The target is an Rrf2 family transcriptional regulator from a Chloroflexota bacterium.

Target sequence: MLSRRADYGVRAMLDVALQSPTNRLVVAEIAERQSIPAHFLAKIVPRLARAGLLQTSLGASGGVTLAVPADQITLLQIIEAIDGPLTLNLCSIDPIQCHQSKDCVLLDVWCNAQTKLNETLAQTRLVDLVAHQRRVASENKS

Starting nanobody, numbered sequentially along the chain: EVQLVESGGGVVQPGGSLRLSCVASRIIFRESAFAWYRQTPGNQRDWLATIGVDGSTIYADSVKGRFTVSRDNAKNTVYLQMNSLRPEDTALYYCRDLEYDYWGQGTLVTVSS

Co-folded model of the target and the binder:
């Protein structure tokens, strides 16, 4: 259930982390560098800002920067800021809303898988993605 | 013009608790995310915690489990509840509005025996 919006959101956050440790970035330039349709990014940036992951500003020095250090942002946080809680199955998050099984033996499987998915995404920090991207870029230039 | 006023700082013993408040004015408070930072002399401000518009929270590893950020939209106030305080938590504490990039003047917390 990872949406295209969530993918674009991760790419936008990565771009901000790569380009602007000290400078504000113009949203249109992020869209160009990451090949994100401008209409999508225009809806994604406010979601990231409202979650407190991006800091925004208006005016001549306007633009976006990270609001949280890259080493404290997880991939899970970015995804959930855009799409809400990431779920494999409604029953694994809220068994009460599952109308199809009272004693479903698969519920434990779905809950366990959901936990491992969340742990995997929460273990990946934005700083790790930045470091990986820089290594790839350096290796391609040599 | 946005104003952020921090309060609630003071002197506390190790293991103690304090609650900091940040009152915002001239802002659509419910539409802004906020963060808490702290600073010791000669150092950069360290990010501690962020609270989003929807109340979602993110904490620095150094304070996770000890500090809790919350907001009260009716009072235009952000809180930082600090428990299990340690001498290394001694600092000037700032709140920051993330929509308009404003800072308060800070409130001093001293943790000493």
């Amino acid at each position: 259930m990872l949406s295209r919006r969530a993918d674009y959101g991760v790419r936008a956050m990565l771009d901000v982390a790569l380009q602007s440790p000290t400078n504000r970035l113009v949203v249109a330039e992020i869209a160009e560098r990451q090949s994100i349709p401008a209409h999508f990014l225009a809806k994604i940036v406010p979601r990231l800002a409202r979650a407190g992951l991006l800091q925004t500003s208006l005016g001549a020095s306007g633009g976006v920067t990270l609001a949280v250090p890259a080493d404290q942002i997880t991939l899970l946080q970015i995804i959930e800021a855009i799409d809400g809680p990431l779920t494999l199955n409604l029953c694994s998050i809220d068994p009460i809303q599952c109308h199809q099984s009272k004693d479903c033996v698969l519920l434990d499987v779905w809950c366990n898988a959901q936990t491992k998915l969340n742990e995997t995404l929460a273990q990946t920090r934005l700083v790790d993605l930045v470091a990986h991207q820089r290594r790839v870029a350096s290796e391609n230039k040599s | 013009e946005v104003q952020l006023v921090e309060s609630g700082g003071g002197v506390v013993q190790p293991g103690g608790s304090l609650r900091l408040s940040c009152v915002a004015s001239r802002i659509i408070f419910r539409e802004s995310a906020f963060a808490w930072y702290r600073q010791t002399p000669g150092n950069q401000r360290d990010w501690l915690a962020t609270i989003g518009v929807d109340g979602s929270t993110i904490y620095a590893d150094s304070v996770k489990g000890r500090f809790t950020v919350s907001r009260d939209n009716a009072k235009n106030t952000v809180y930082l509840q600090m428990n299990s305080l340690r001498p290394e938590d001694t600092a000037l504490y700032y709140c920051r509005d993330l929509e308009y990039d404003y800072w308060g003047q800070g409130t001093l917390v001293t943790v000493s025996s």

All structures and binding outcomes here come from computation, not from measurement.

What does L98Q, in the binder's CDR3, do to the starting design?

Prediction: The candidate ranks lower. Leu98 rests against target Gly52, Gln55 and Ala67 and shares a backbone hydrogen bond with Thr56. Gln98 offers only a backbone hydrogen bond to Gln55, while binder Glu99 loses its bond to Thr56 and binder Asp101 its packing against Gln55. The polar replacement probably seats this loop less well.

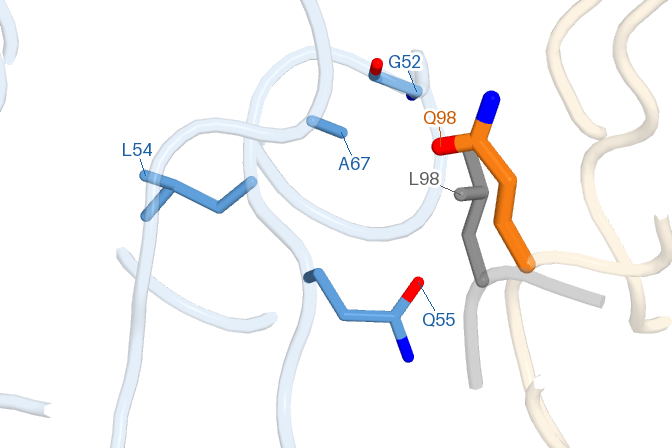
L98Q, with the old side chain gray, the new one orange, and target Gly52, Leu54, Gln55 and Ala67 blue. The close-ups each come from a single predicted structure, whose polar contacts are dashed; some don't hold up in repeat predictions, and the text doesn't count them.

How does Y100W, also in CDR3, fare?

Prediction: Predicted binding is far weaker. Tyr100 only grazes target Gln55 and Thr56, and with tryptophan no reliable complex emerges. The larger ring may be hard to accommodate at the edge of the interface.

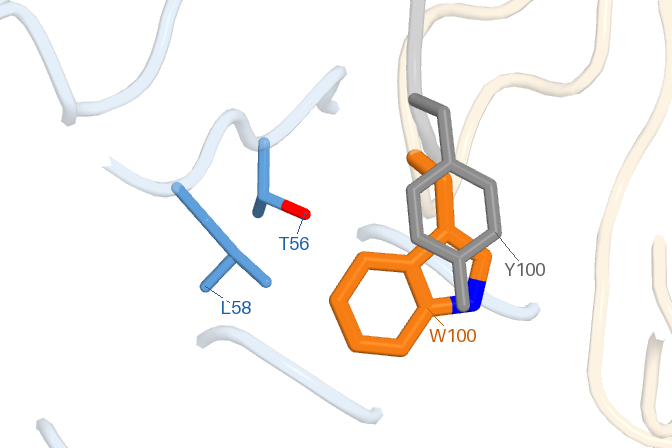
Y100W beside target Thr56 and Leu58.

What happens with G52R+I58V in CDR2?

Prediction: This is a much poorer predicted binder, with no dependable placement on the target. Binder Gly52 lies just within reach of target Arg50 and Ala51, while Ile58 packs against target Leu53 and Gln77. Arginine could crowd and repel Arg50, and valine could thin the packing, but their effects cannot be separated.

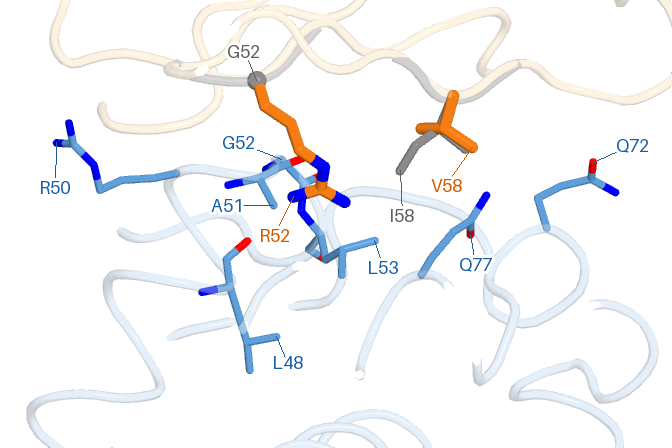
G52R+I58V laid onto the earlier design's pose, near target Arg50, Ala51, Leu53 and Gln77.

How does the CDR2 mutation V53I compare with the running best?

Prediction: It ranks far lower. Val53 lies against target Arg50, and their backbones share a hydrogen bond. With isoleucine the binding arrangement becomes uncertain, suggesting a site sensitive to even one extra carbon.

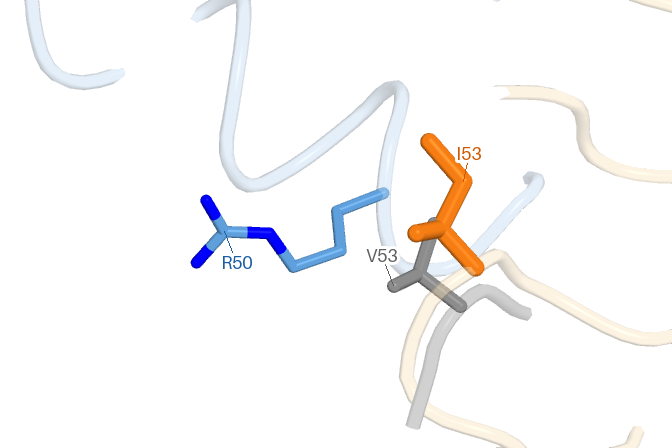
V53I next to target Arg50.

What about V53S at the same position?

Prediction: Predicted binding is much weaker, again without a trustworthy complex. Serine could in principle keep the backbone bond to target Arg50, but it lacks valine's nonpolar surface for packing. Together, the two substitutions suggest that both size and hydrophobic character matter here.

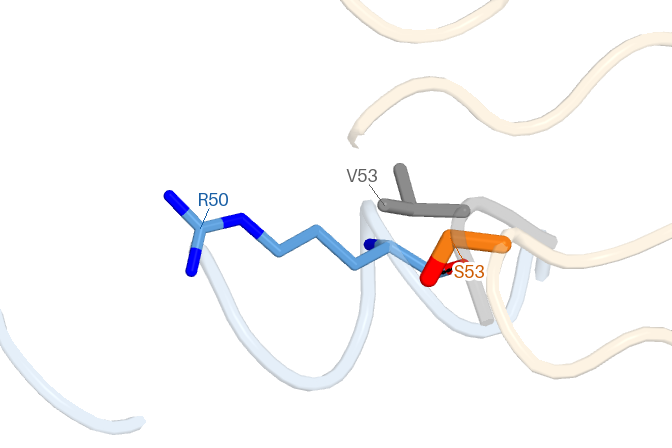
V53S next to target Arg50.

Where does Y100S in CDR3 place the design?

Prediction: It ranks higher and becomes the running best. The tyrosine's glancing contacts with target Gln55 and Thr56 give way to no lasting contact, and binder Leu98 and Glu99 lose their backbone hydrogen bonds to Thr56. The contacts do not explain the gain, though the contrast with tryptophan suggests that less bulk suits this position.

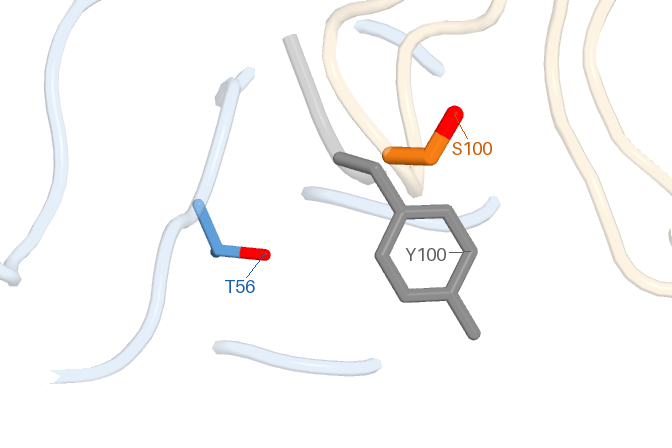
Y100S near target Thr56.

What comes of adding L98Q+E99K in CDR3?

Prediction: The candidate is a better predicted binder, and both mutations carry forward. Gln98 trades leucine's packing against target Gly52 and Ala67 for packing against Ala49 and backbone hydrogen bonds with Gln55 and Thr56. Lys99 reverses a charge but, like the glutamate, only skims the target. Binder Asp97 gains a backbone hydrogen bond to Gln55, while binder Asp101 stops packing there. Since L98Q alone ranks lower in the starting design, the difference may come from Lys99 or from having Ser100 nearby.

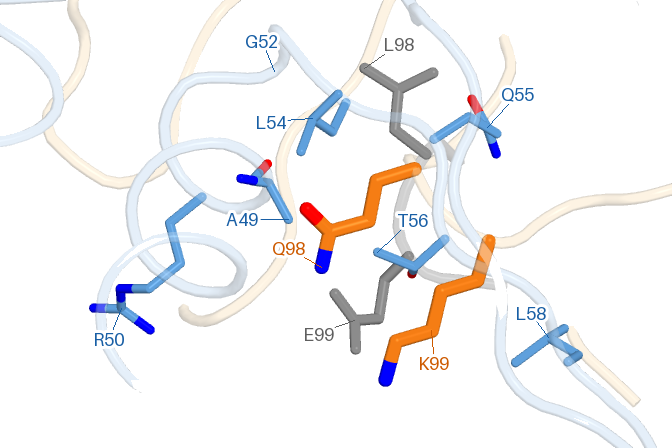
L98Q+E99K among target Ala49, Gly52, Gln55, Thr56 and Leu58.

How does S56N+Q98L, which alters CDR2 and restores the CDR3 leucine, turn out?

Prediction: Predicted binding is stronger, making this the running best. Where Ser56 has no stable contact, Asn56 packs against target Ala51 and hydrogen-bonds to its backbone, plausibly because the amide reaches farther. Leu98 returns to target Gly52 and Ala67 and keeps the backbone bond to Gln55, giving up Ala49 and Thr56.

Elsewhere in the binder, Asp54 gains a salt bridge with target Arg50, Ile58 packing with target Val68, and Asp61 a hydrogen bond to target Gln72, while Asp97 loses its bond to target Gln55. Neither mutation can take sole credit.

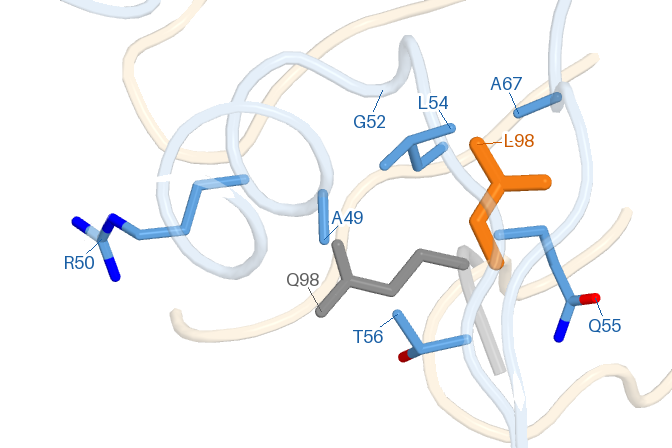
Q98L with target Ala49, Gly52, Gln55, Thr56 and Ala67.

What is the effect of D101S in CDR3?

Prediction: The design ranks lower. Asp101 forms a salt bridge with target Arg24 and leans on target Gln55, whereas Ser101 only hydrogen-bonds to Gln55. Binder Asp61 and Leu98 also each lose a hydrogen bond. A neutral hydroxyl appears to be a poor substitute for a negative charge facing arginine.

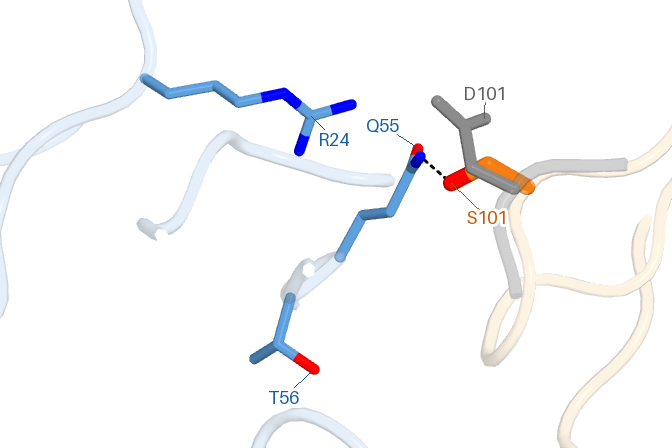
D101S with target Arg24, Gln55 and Thr56.

How does A33Y+K99S, spanning CDR1 and CDR3, perform?

Prediction: It ranks far below the running best and cannot be placed reliably. Ala33 brushes target Ala49, Arg50 and Gly52, and Lys99 brushes target Gln55 and Thr56. A tyrosine ring may not fit in the alanine's space, although removing the lysine could also contribute.

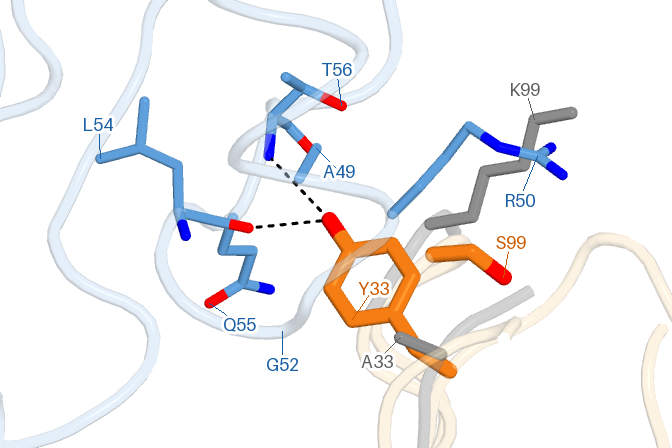
A33Y+K99S with target Ala49, Arg50, Gly52, Gln55 and Thr56.

What follows from N56S+S100G, in CDR2 and CDR3?

Prediction: The result is a poorer predicted binder. Ser56 gives up asparagine's hold on target Ala51, and the Asp54 salt bridge, Ile58 packing and Asp61 hydrogen bond that the binder gains with S56N+Q98L all disappear. Gly100 makes only faint contact with target Gln55, and binder Tyr37 gains a hydrogen bond to the backbone of target Ala67. Looser CDR2 contacts or glycine's added flexibility could be responsible.

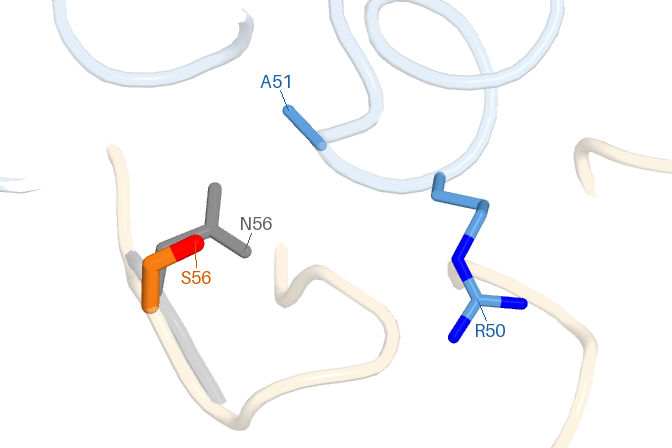
N56S beside target Arg50 and Ala51.

Where does Y59L+R96K, in CDR2 and CDR3, rank?

Prediction: It ranks about level, so the running best stays. Binder position 59 scarcely meets target Gln72 with either side chain. Lys96 turns arginine's marginal contact with target Gln55 into a hydrogen bond, but binder Ile58 no longer packs against target Leu53. The gain and loss may offset each other.

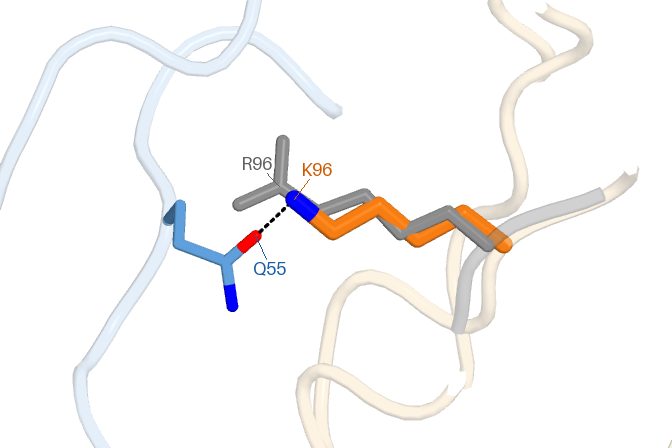
R96K next to target Gln55.

What does V53I+N56K do in CDR2?

Prediction: It makes predicted binding far weaker. Here Ile53 keeps valine's backbone bond and packing with target Arg50. Lys56, however, leaves target Ala51 and only just reaches Glu80, while binder Asp54 loses its salt bridge and binder Asp61 a hydrogen bond. These losses may matter, but V53I also ranks far lower alone, so the drop cannot simply be assigned to lysine.

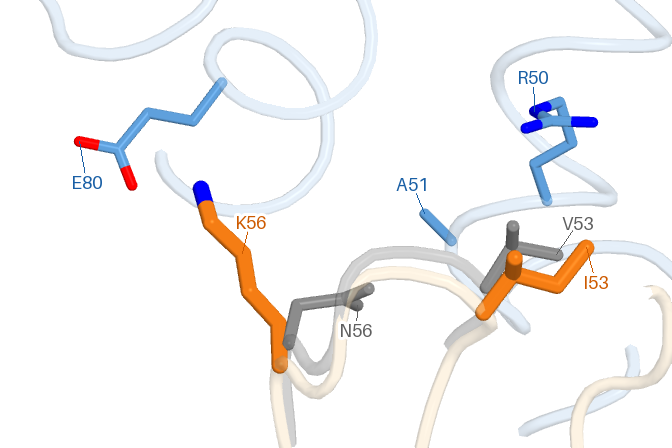
V53I+N56K with target Arg50, Ala51 and Glu80.

How does the design respond to G52L+Y59R in CDR2?

Prediction: It ranks much lower, and no convincing complex forms in the model. Beforehand, binder Gly52 lightly touches target Arg50 and Ala51, as Tyr59 does target Gln72. Both candidates that enlarge this glycine fare badly, which suggests little room for a side chain, though each carries a second mutation.

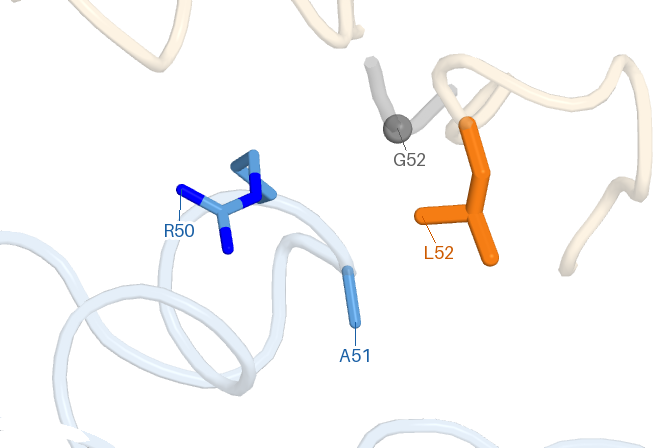
G52L beside target Arg50 and Ala51.

What results from D54E+N56S in CDR2?

Prediction: Predicted binding is essentially unchanged, and the running best is kept. Glu54 preserves aspartate's salt bridge with target Arg50. Ser56 retains only a trace of asparagine's contact with target Ala51, while binder Glu31 gains a salt bridge with Arg50. That extra charge pairing may make up for the missing asparagine.

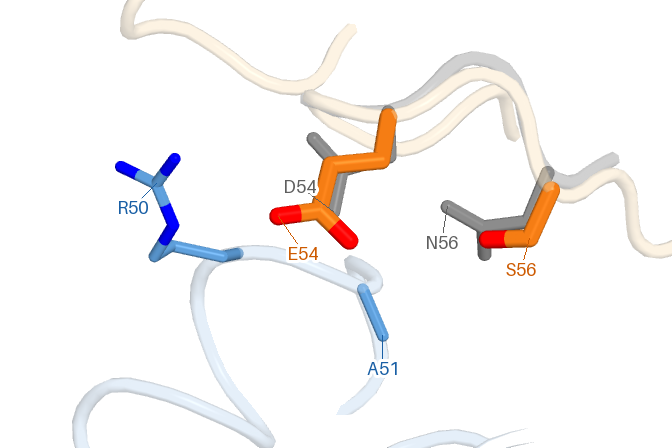
D54E+N56S with target Arg50 and Ala51.

The overall best design is S56N+E99K+Y100S, with leucine back at position 98. It ranks far higher than the start, and its interface is predicted with confidence.

Final sequence: EVQLVESGGGVVQPGGSLRLSCVASRIIFRESAFAWYRQTPGNQRDWLATIGVDGNTIYADSVKGRFTVSRDNAKNTVYLQMNSLRPEDTALYYCRDLKSDYWGQGTLVTVSS

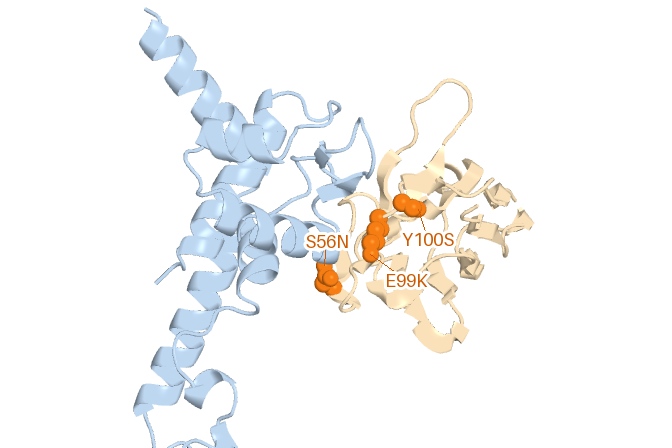
The final complex, with the target pale blue, the binder pale orange and the S56N+E99K+Y100S side chains as orange spheres.

Against this target, the predictions favor a binder that packs through its framework as well as CDR2 and CDR3. Framework Trp47 covers target Val68, Pro69 and Gln72, Thr50 meets target Gly52, and Ile58 lies against target Leu53, Val68 and Gln77, although none is varied alone. Val53 is preferred against target Arg50 over both isoleucine and serine. Leu98 supplies nonpolar contact with target Gly52 and Ala67, with glutamine acceptable in some contexts.

Around this packing, the predictions favor acidic side chains facing the target's arginines: binder Asp101 at Arg24, aspartate or glutamate at binder position 54 at Arg50, and the unvaried framework Asp61 at Arg125. Binder Asn56 adds a hydrogen bond to the backbone of target Ala51, though serine ranks similarly when paired with Glu54. At binder position 100 they favor a small serine over an aromatic ring. They argue against removing the charge of binder Asp101 and, less certainly because the mutations come in pairs, against bulky replacements for binder Gly52 and Ala33 or a lysine at position 56.